Mutating a minibinder against an Exiguobacterium metallo-hydrolase

The target was an M20/M25/M40 family metallo-hydrolase from Exiguobacterium, possibly a single domain of it, and the binder was a 73-residue miniprotein. All structures and binding changes described here were predicted by computation, and none was measured.

Target sequence: MTADRAGIAAILELMERIPATDFRGTIKLAFSIEEEIGCRGAELMDASFLEDVDAAIVFDRRGTRDIVTGCHVEFDFCETAFGACFEQAGMLSDMPNWRTTRYGGSSDTKLFALRAIPAVNLSVGYLHEHTDFEQVDFAATLETVRLVETLLHHRLLERYFAEQTKNPTLGGYTE

Starting design: MAELRAILDRPKKKFRAIIQYGDLDYEEVEEIADNLIEKFEEAGYEVESSLDYDDDDGIEIEIDFDSEEEEEQ

Predicted starting complex, target first:
Amino acid sequence: MTADRAGIAAILELMERIPATDFRGTIKLAFSIEEEIGCRGAELMDASFLEDVDAAIVFDRRGTRDIVTGCHVEFDFCETAFGACFEQAGMLSDMPNWRTTRYGGSSDTKLFALRAIPAVNLSVGYLHEHTDFEQVDFAATLETVRLVETLLHHRLLERYFAEQTKNPTLGGYTE
Amino acid sequence: MAELRAILDRPKKKFRAIIQYGDLDYEEVEEIADNLIEKFEEAGYEVESSLDYDDDDGIEIEIDFDSEEEEEQ
Repeated sequence: MTADRAGIAAILELMERIPATDFRGTIKLAFSIEEEIGCRGAELMDASFLEDVDAAIVFDRRGTRDIVTGCHVEFDFCETAFGACFEQAGMLSDMPNWRTTRYGGSSDTKLFALRAIPAVNLSVGYLHEHTDFEQVDFAATLETVRLVETLLHHRLLERYFAEQTKNPTLGGYTE
Repeated sequence: MAELRAILDRPKKKFRAIIQYGDLDYEEVEEIADNLIEKFEEAGYEVESSLDYDDDDGIEIEIDFDSEEEEEQ
């Protein structure tokens, strides 16, 4: 299995853990085919599948403990408070160094945001991608699983959306 | 009390998240999908899926973790 399967391993392990959490809701999984077109599954995804989706989580960032919230300074995938939910999940699970970064390049993540679905791309532990020394740090992969498990268990995104409805300015500002 | 009720009365209380990954070949997607669907259906979850092989589509799986299925506890 190559480094591009670290995201799949994380997703499969996460799905194993969700039943034991307090998460209530629907998880949609999308697995796309054919990278060589330059289109991720999000570009070809049926609009009806995305209907009523509140949030997107992409498992395709290299390294460890990155929460990618944008494509450089030109495009945000989500509001700052949305990304902060993932940092909070890190603190709650004794991983306080999960950090948001705007310096990402995942086109799939951008495509969700273009459809008004806030999104992040999470590190899944691969290193030296596109080289003969491509590696996967499975401990990092499991950290990402724990992050999202914690996020869902504490319903942090649901609380984020409830606060947005009640206090519209809260989502774009922190003191 | 009224503020808590307003949060709980949000239309479509079910939170819906999508988890996406690409770069798989055709047989890998089919195998992963079949295993996920079988596992969760055997555990009693509501699972919907589509397999669309019309080119570059993939598989889409929807799993409900609805509390209503758990009220028999």

The binder's first strand lay between two target strands, making backbone hydrogen bonds with T26 to S32 on one side and A55 to I57 on the other. Its third strand paired with the far edge of the first of those target strands, and its second helix rested against target L12, M15 and F31. Each round mutated the running best, initially this design, and was compared with it.

1. A17I and D23V both changed the binder's first strand. A17 had made only backbone hydrogen bonds, to target T26 and K28, while D23 sat near the target's acidic D4, E35 and D60. The modelled interface improved, and the pair was carried forward. I17 packed against target F23 and I57, and V23 met target I8, F31 and I33 and extended the strand pairing. Added hydrophobic contact and relief of charge repulsion were both plausible causes.

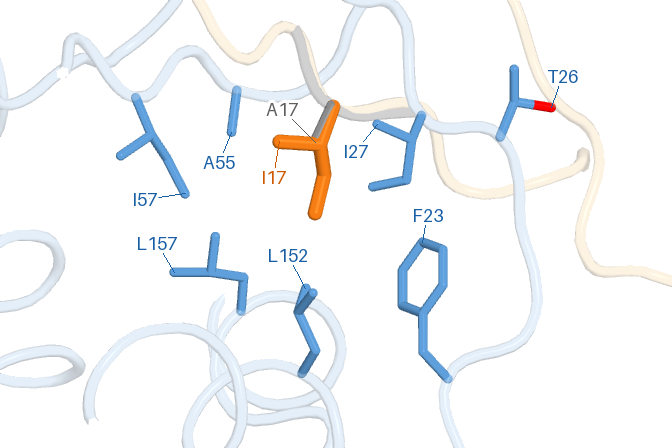
A17I near target F23, I27 and I57, with the old side chain gray, the new one orange and target residues blue. Each close-up shows one of several predicted models, with close polar atoms joined by dashes; the description keeps to bonds found in a majority of the models.

2. I61V and I63M altered third-strand residues whose backbones had bonded to target L29 and I27. The variant was a far poorer predicted binder and was dropped. The model could not place it reliably on the target, so there were no contacts to interpret, and neither mutation could be singled out.

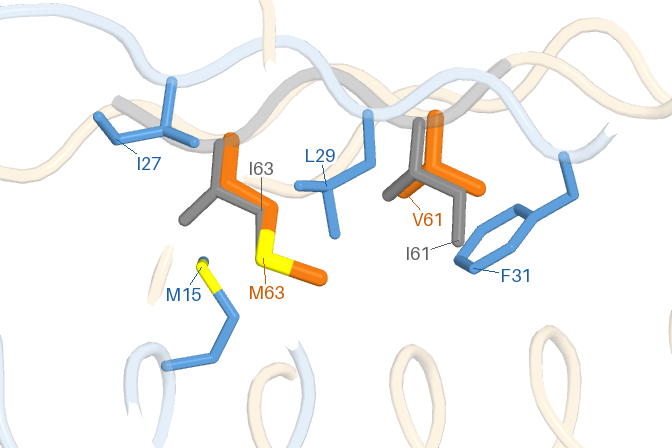
I61V and I63M with target M15, I27, L29 and F31.

3. F40L replaced a ring on the binder's second helix that had leaned on target M15. Computed binding was essentially unchanged, and F40 stayed. The leucine only grazed M15, suggesting that this contact contributed little.

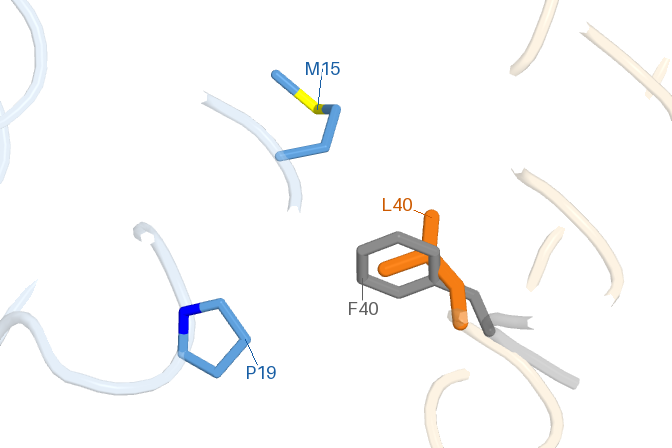
F40L beside target M15 and P19.

4. I17T put a smaller, more polar side chain where isoleucine had touched target F23 and I57. The modelled interface deteriorated, so I17 remained. Threonine kept the backbone bonds and the I57 contact but no longer reached F23. Its hydroxyl was probably a poor exchange for hydrocarbon in these oily surroundings.

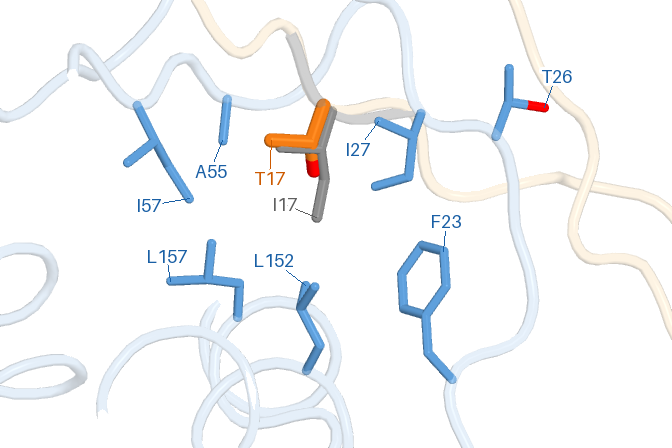
I17T among target F23, I27, A55 and I57.

5. L24K changed a binder loop residue that had rested against target D4. The result was a better predicted binder and became the running best. K24 formed salt bridges with target E34 and E134 and a backbone hydrogen bond to D4, while binder Y21 gained contacts with target F31 and Y126. Lysine plausibly suited this acidic patch better than leucine, though the gain could also have come from those neighbouring adjustments.

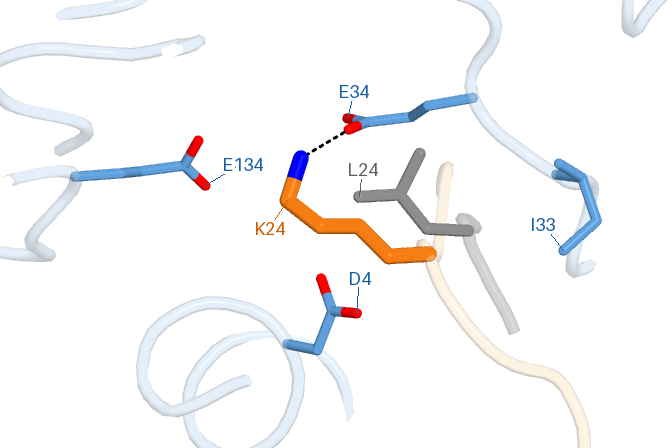
L24K with target D4, E34 and E134.

6. Q20N and D25S shortened two binder side chains. Q20, in the first strand, had hydrogen-bonded to target S32 and D108 and touched A30, V58 and F112; D25, in the loop, had only brushed target I33. Computed binding held level, and neither was kept. N20 lost D108 but retained S32 and bonded to the backbone of target A30, which may have compensated. S25 remained peripheral.

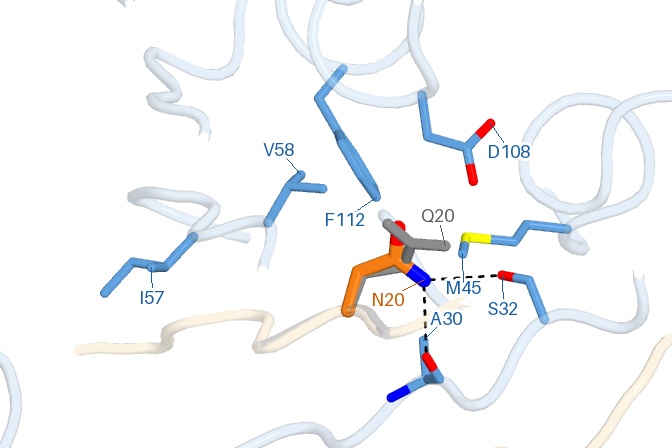
Q20N with target A30, S32, D108 and F112.

7. K13Y replaced a binder loop lysine salt-bridged to target D54, and E28D shortened a helix residue that hardly reached target R5. By the model, the variant was about as likely to bind, and it was set aside. Y13 gave up its salt bridge, whereas D28 formed one with R5. The effects may have cancelled, or both may have been small.

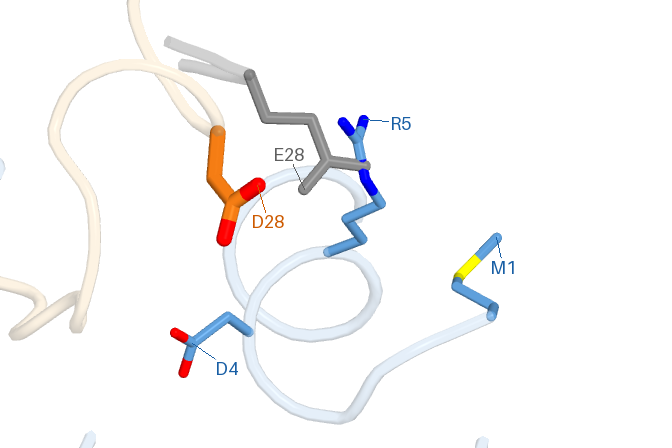
E28D near target M1, D4 and R5.

8. V23L enlarged the binder residue that had packed against target I8 at the end of the first strand. Computed binding went down, and valine was retained. L23 kept the backbone pairing but lost I8; binder Y21 also lost target Y126, and binder K24 its backbone bond to target D4. Valine's compact, beta-branched shape probably fitted this spot better.

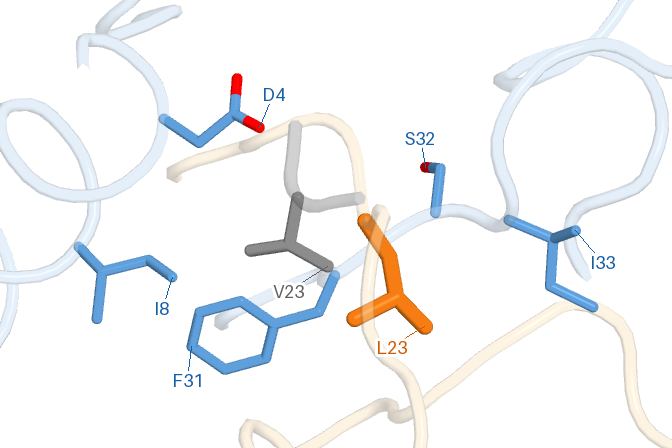
V23L with target D4, I8, F31 and I33.

9. I17L and K24E came together. Binder I17 had contacted target F23, I27 and I57, and K24 had formed salt bridges with target E34 and E134. The modelled interface was about as good as before, so the running best stood. L17 packed against target I27, A55, A56 and I57, apparently an adequate hydrophobic substitute. E24 lost the salt bridges but kept the backbone bond to target D4. Unless leucine masked a loss, positive charge at 24 mattered less than round 5 had suggested.

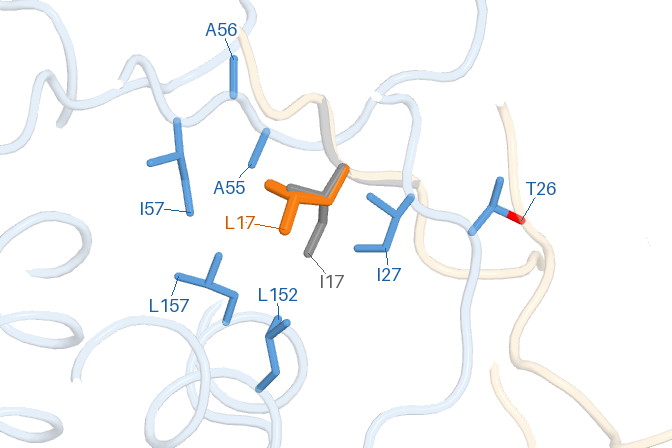
I17L among target I27, A55, A56 and I57.

10. Y26K and E28K placed lysines on the binder's second helix, where Y26 had touched target S32 and I33, and E28 had grazed target R5. Computed binding showed no real change, and both were dropped. Binder K26 still lay against I33, while binder K28 sat near the like-charged R5. This end of the helix seemed tolerant.

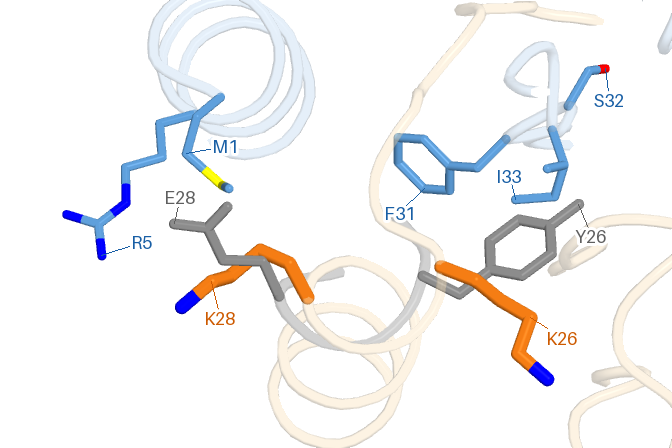
Y26K and E28K with target R5, S32 and I33.

11. R16Y was combined with Y26K. Binder R16 had touched target D52 and bonded to D54 through its backbone, close to the target's positive K28; Y26 had contacted target S32 and I33. The modelled interface deteriorated sharply, and the variant was discarded. K26 still touched I33, but the pose had shifted. Y16 now faced target F23, I27, A55 and L157 and took the backbone partners formerly held by binder I17. The strand had apparently slipped by one residue, perhaps because tyrosine could occupy that hydrophobic site.

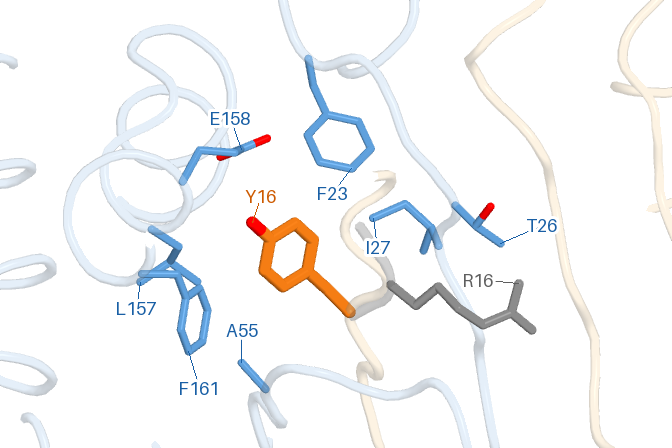
R16Y with target F23, I27, A55 and L157.

12. V23Q and I61N made two hydrophobic strand positions polar. Binder V23 had packed against target I8, and I61 had paired its backbone with target L29. The variant was much less likely to bind, by the model, and was abandoned. No dependable pose emerged. Either amide could have disturbed the packing or the binder's own fold, but their effects could not be separated.

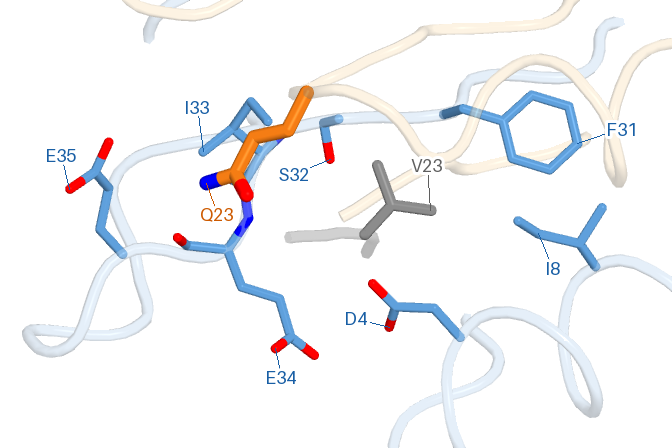
V23Q, overlaid on the earlier design's pose, with target I8, F31 and I33.

13. Y21I and G22K changed neighbours in the binder's first strand. Y21 had packed against target G7, I8, I11, F31, F59 and Y126, with hydrogen bonds to A3 and Y126, whereas G22 had made little contact. Computed binding went up, and this became the running best. I21 gave up A3 and Y126 but kept the other packing. K22 lay along target S32 and E34 and formed a salt bridge with D108. Both residues favor strands more than glycine does, and lysine complemented the acidic surface, but neither could be credited alone.

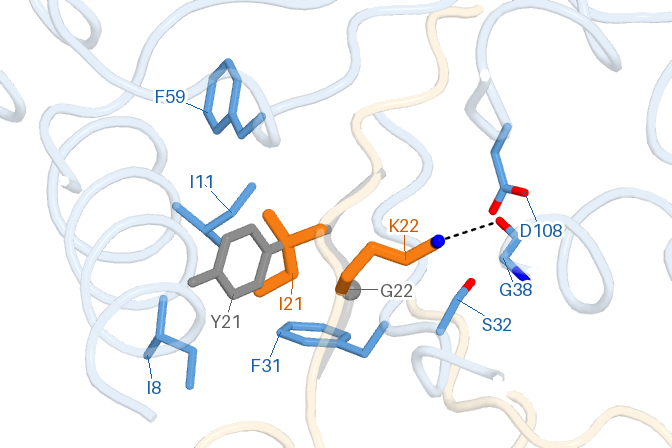
Y21I and G22K with target I8, I11, F31, F59 and D108.

14. Y26F removed the hydroxyl from the binder ring resting on target I33. The variant was an equally good predicted binder, and tyrosine stayed. F26 made the same contact, so the hydroxyl appeared dispensable.

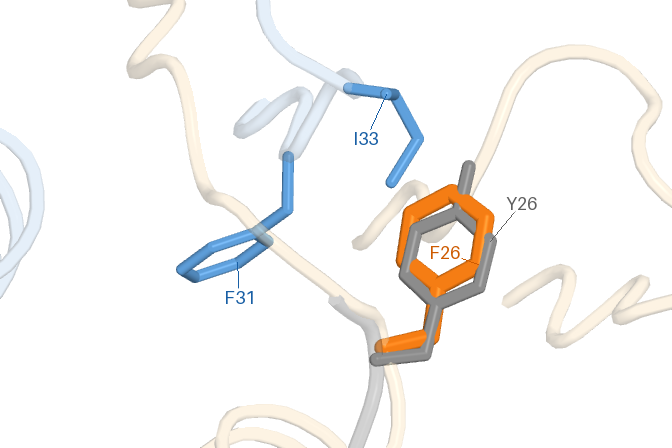
Y26F beside target F31 and I33.

15. R16Y and Q20F added rings to the binder's first strand. R16 had touched target T26 and D52, and Q20 had hydrogen-bonded to target S32 and D108. The modelled interface neither improved nor deteriorated appreciably, and the pair was not kept. F20 traded those side-chain bonds for packing that extended to target A42, M45 and V58. Y16 stayed in register, against target T26, K28 and D52. Since Y26K had also been tolerated in round 10, the slip in round 11 probably depended on the combination or the surrounding sequence.

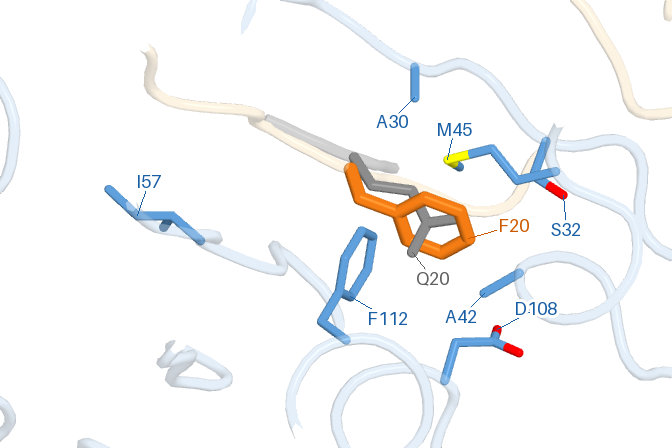
Q20F with target S32, A42, M45, D108 and F112.

16. D56F changed a binder loop residue that had scarcely touched target L44, and I61L changed the backbone partner of target L29. Computed binding stayed about the same, leaving the running best in place. F56 made little contact, while L61 kept the pairing and packed against L29. Position 61 apparently accepted another hydrophobic residue of equal size.

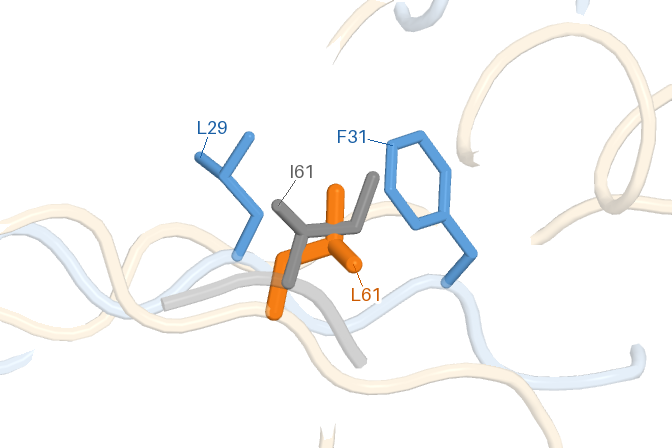
I61L with target L29 and F31.

17. I17N introduced an amide where the binder's isoleucine had packed against target F23 and I57. The variant was a far poorer predicted binder and was dropped. N17 retained its backbone bonds but lost both packing contacts, and binder I21 lost target F59. Together with the threonine and leucine variants, this suggested that the site needed hydrophobic bulk.

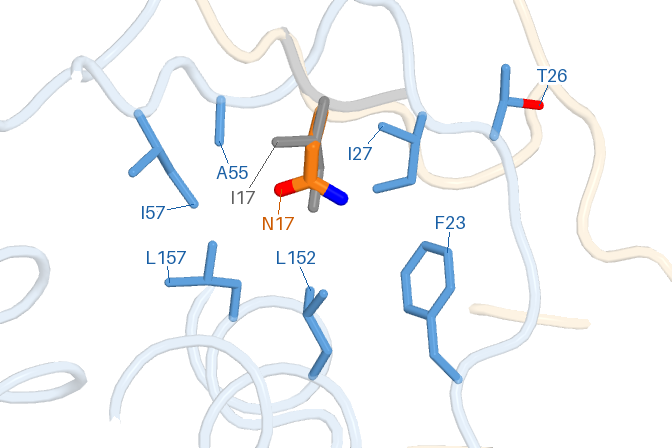
I17N among target F23, I27, I57 and L157.

18. I17V trimmed the binder side chain touching target F23 and I57, and I63N replaced the third-strand partner of target I27. Computed binding went down, and neither was carried forward. V17 packed against target I27, A55 and I57 but missed F23. N63 lost its backbone pairing, and binder K22 switched its salt bridge from target D108 to D60. Weaker pairing was a plausible cause, though the smaller valine may have contributed.

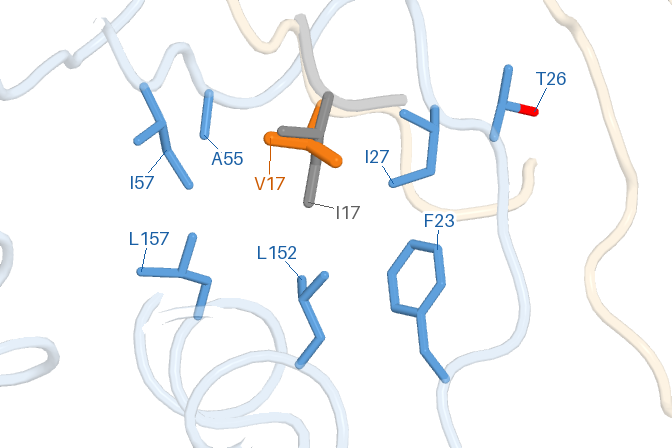
I17V among target F23, I27, A55 and I57.

The best design was the one from round 13, carrying A17I, Y21I, G22K, D23V and L24K. It was a far better predicted binder than the start, and the model was confident in its interface.

Final design: MAELRAILDRPKKKFRIIIQIKVKDYEEVEEIADNLIEKFEEAGYEVESSLDYDDDDGIEIEIDFDSEEEEEQ

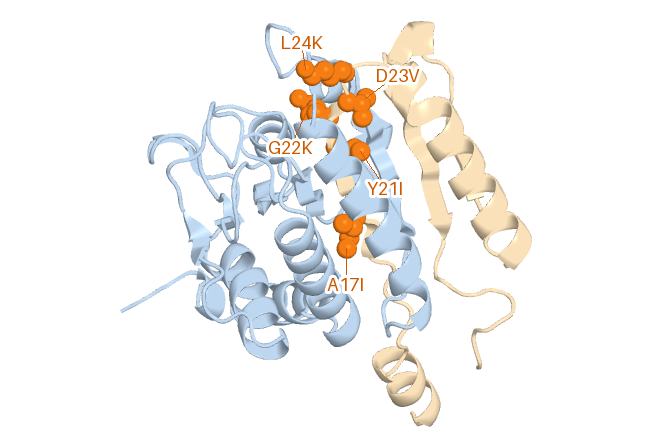
The final complex, with the target pale blue, the binder pale orange and side chains that differ from the start as orange spheres.

The predictions favored a binder that completed the target's sheet, with positions 15 to 23 running between two target strands and positions 59 to 63 pairing alongside. The first strand's F15, I18 and I19 supplied hydrophobic packing throughout, though they were never varied. The clearest preference was at binder position 17, for isoleucine or perhaps leucine near target F23, I27 and I57. Isoleucine at 21 suited the patch around target I11, F31 and F59, and valine was favored over leucine at 23, against target I8.

Lysines at binder positions 22 and 24 accompanied predicted gains near the target's acidic residues, although the charge at 24 appeared negotiable. Positions 20, 26, 28 and 40 tolerated several kinds of change. The predictions argued against polar residues at 17 and against substitutions that let the first strand slip. They also favored keeping isoleucine or leucine at 61 and isoleucine at 63, with the caution that every other residue tried there came with a second mutation.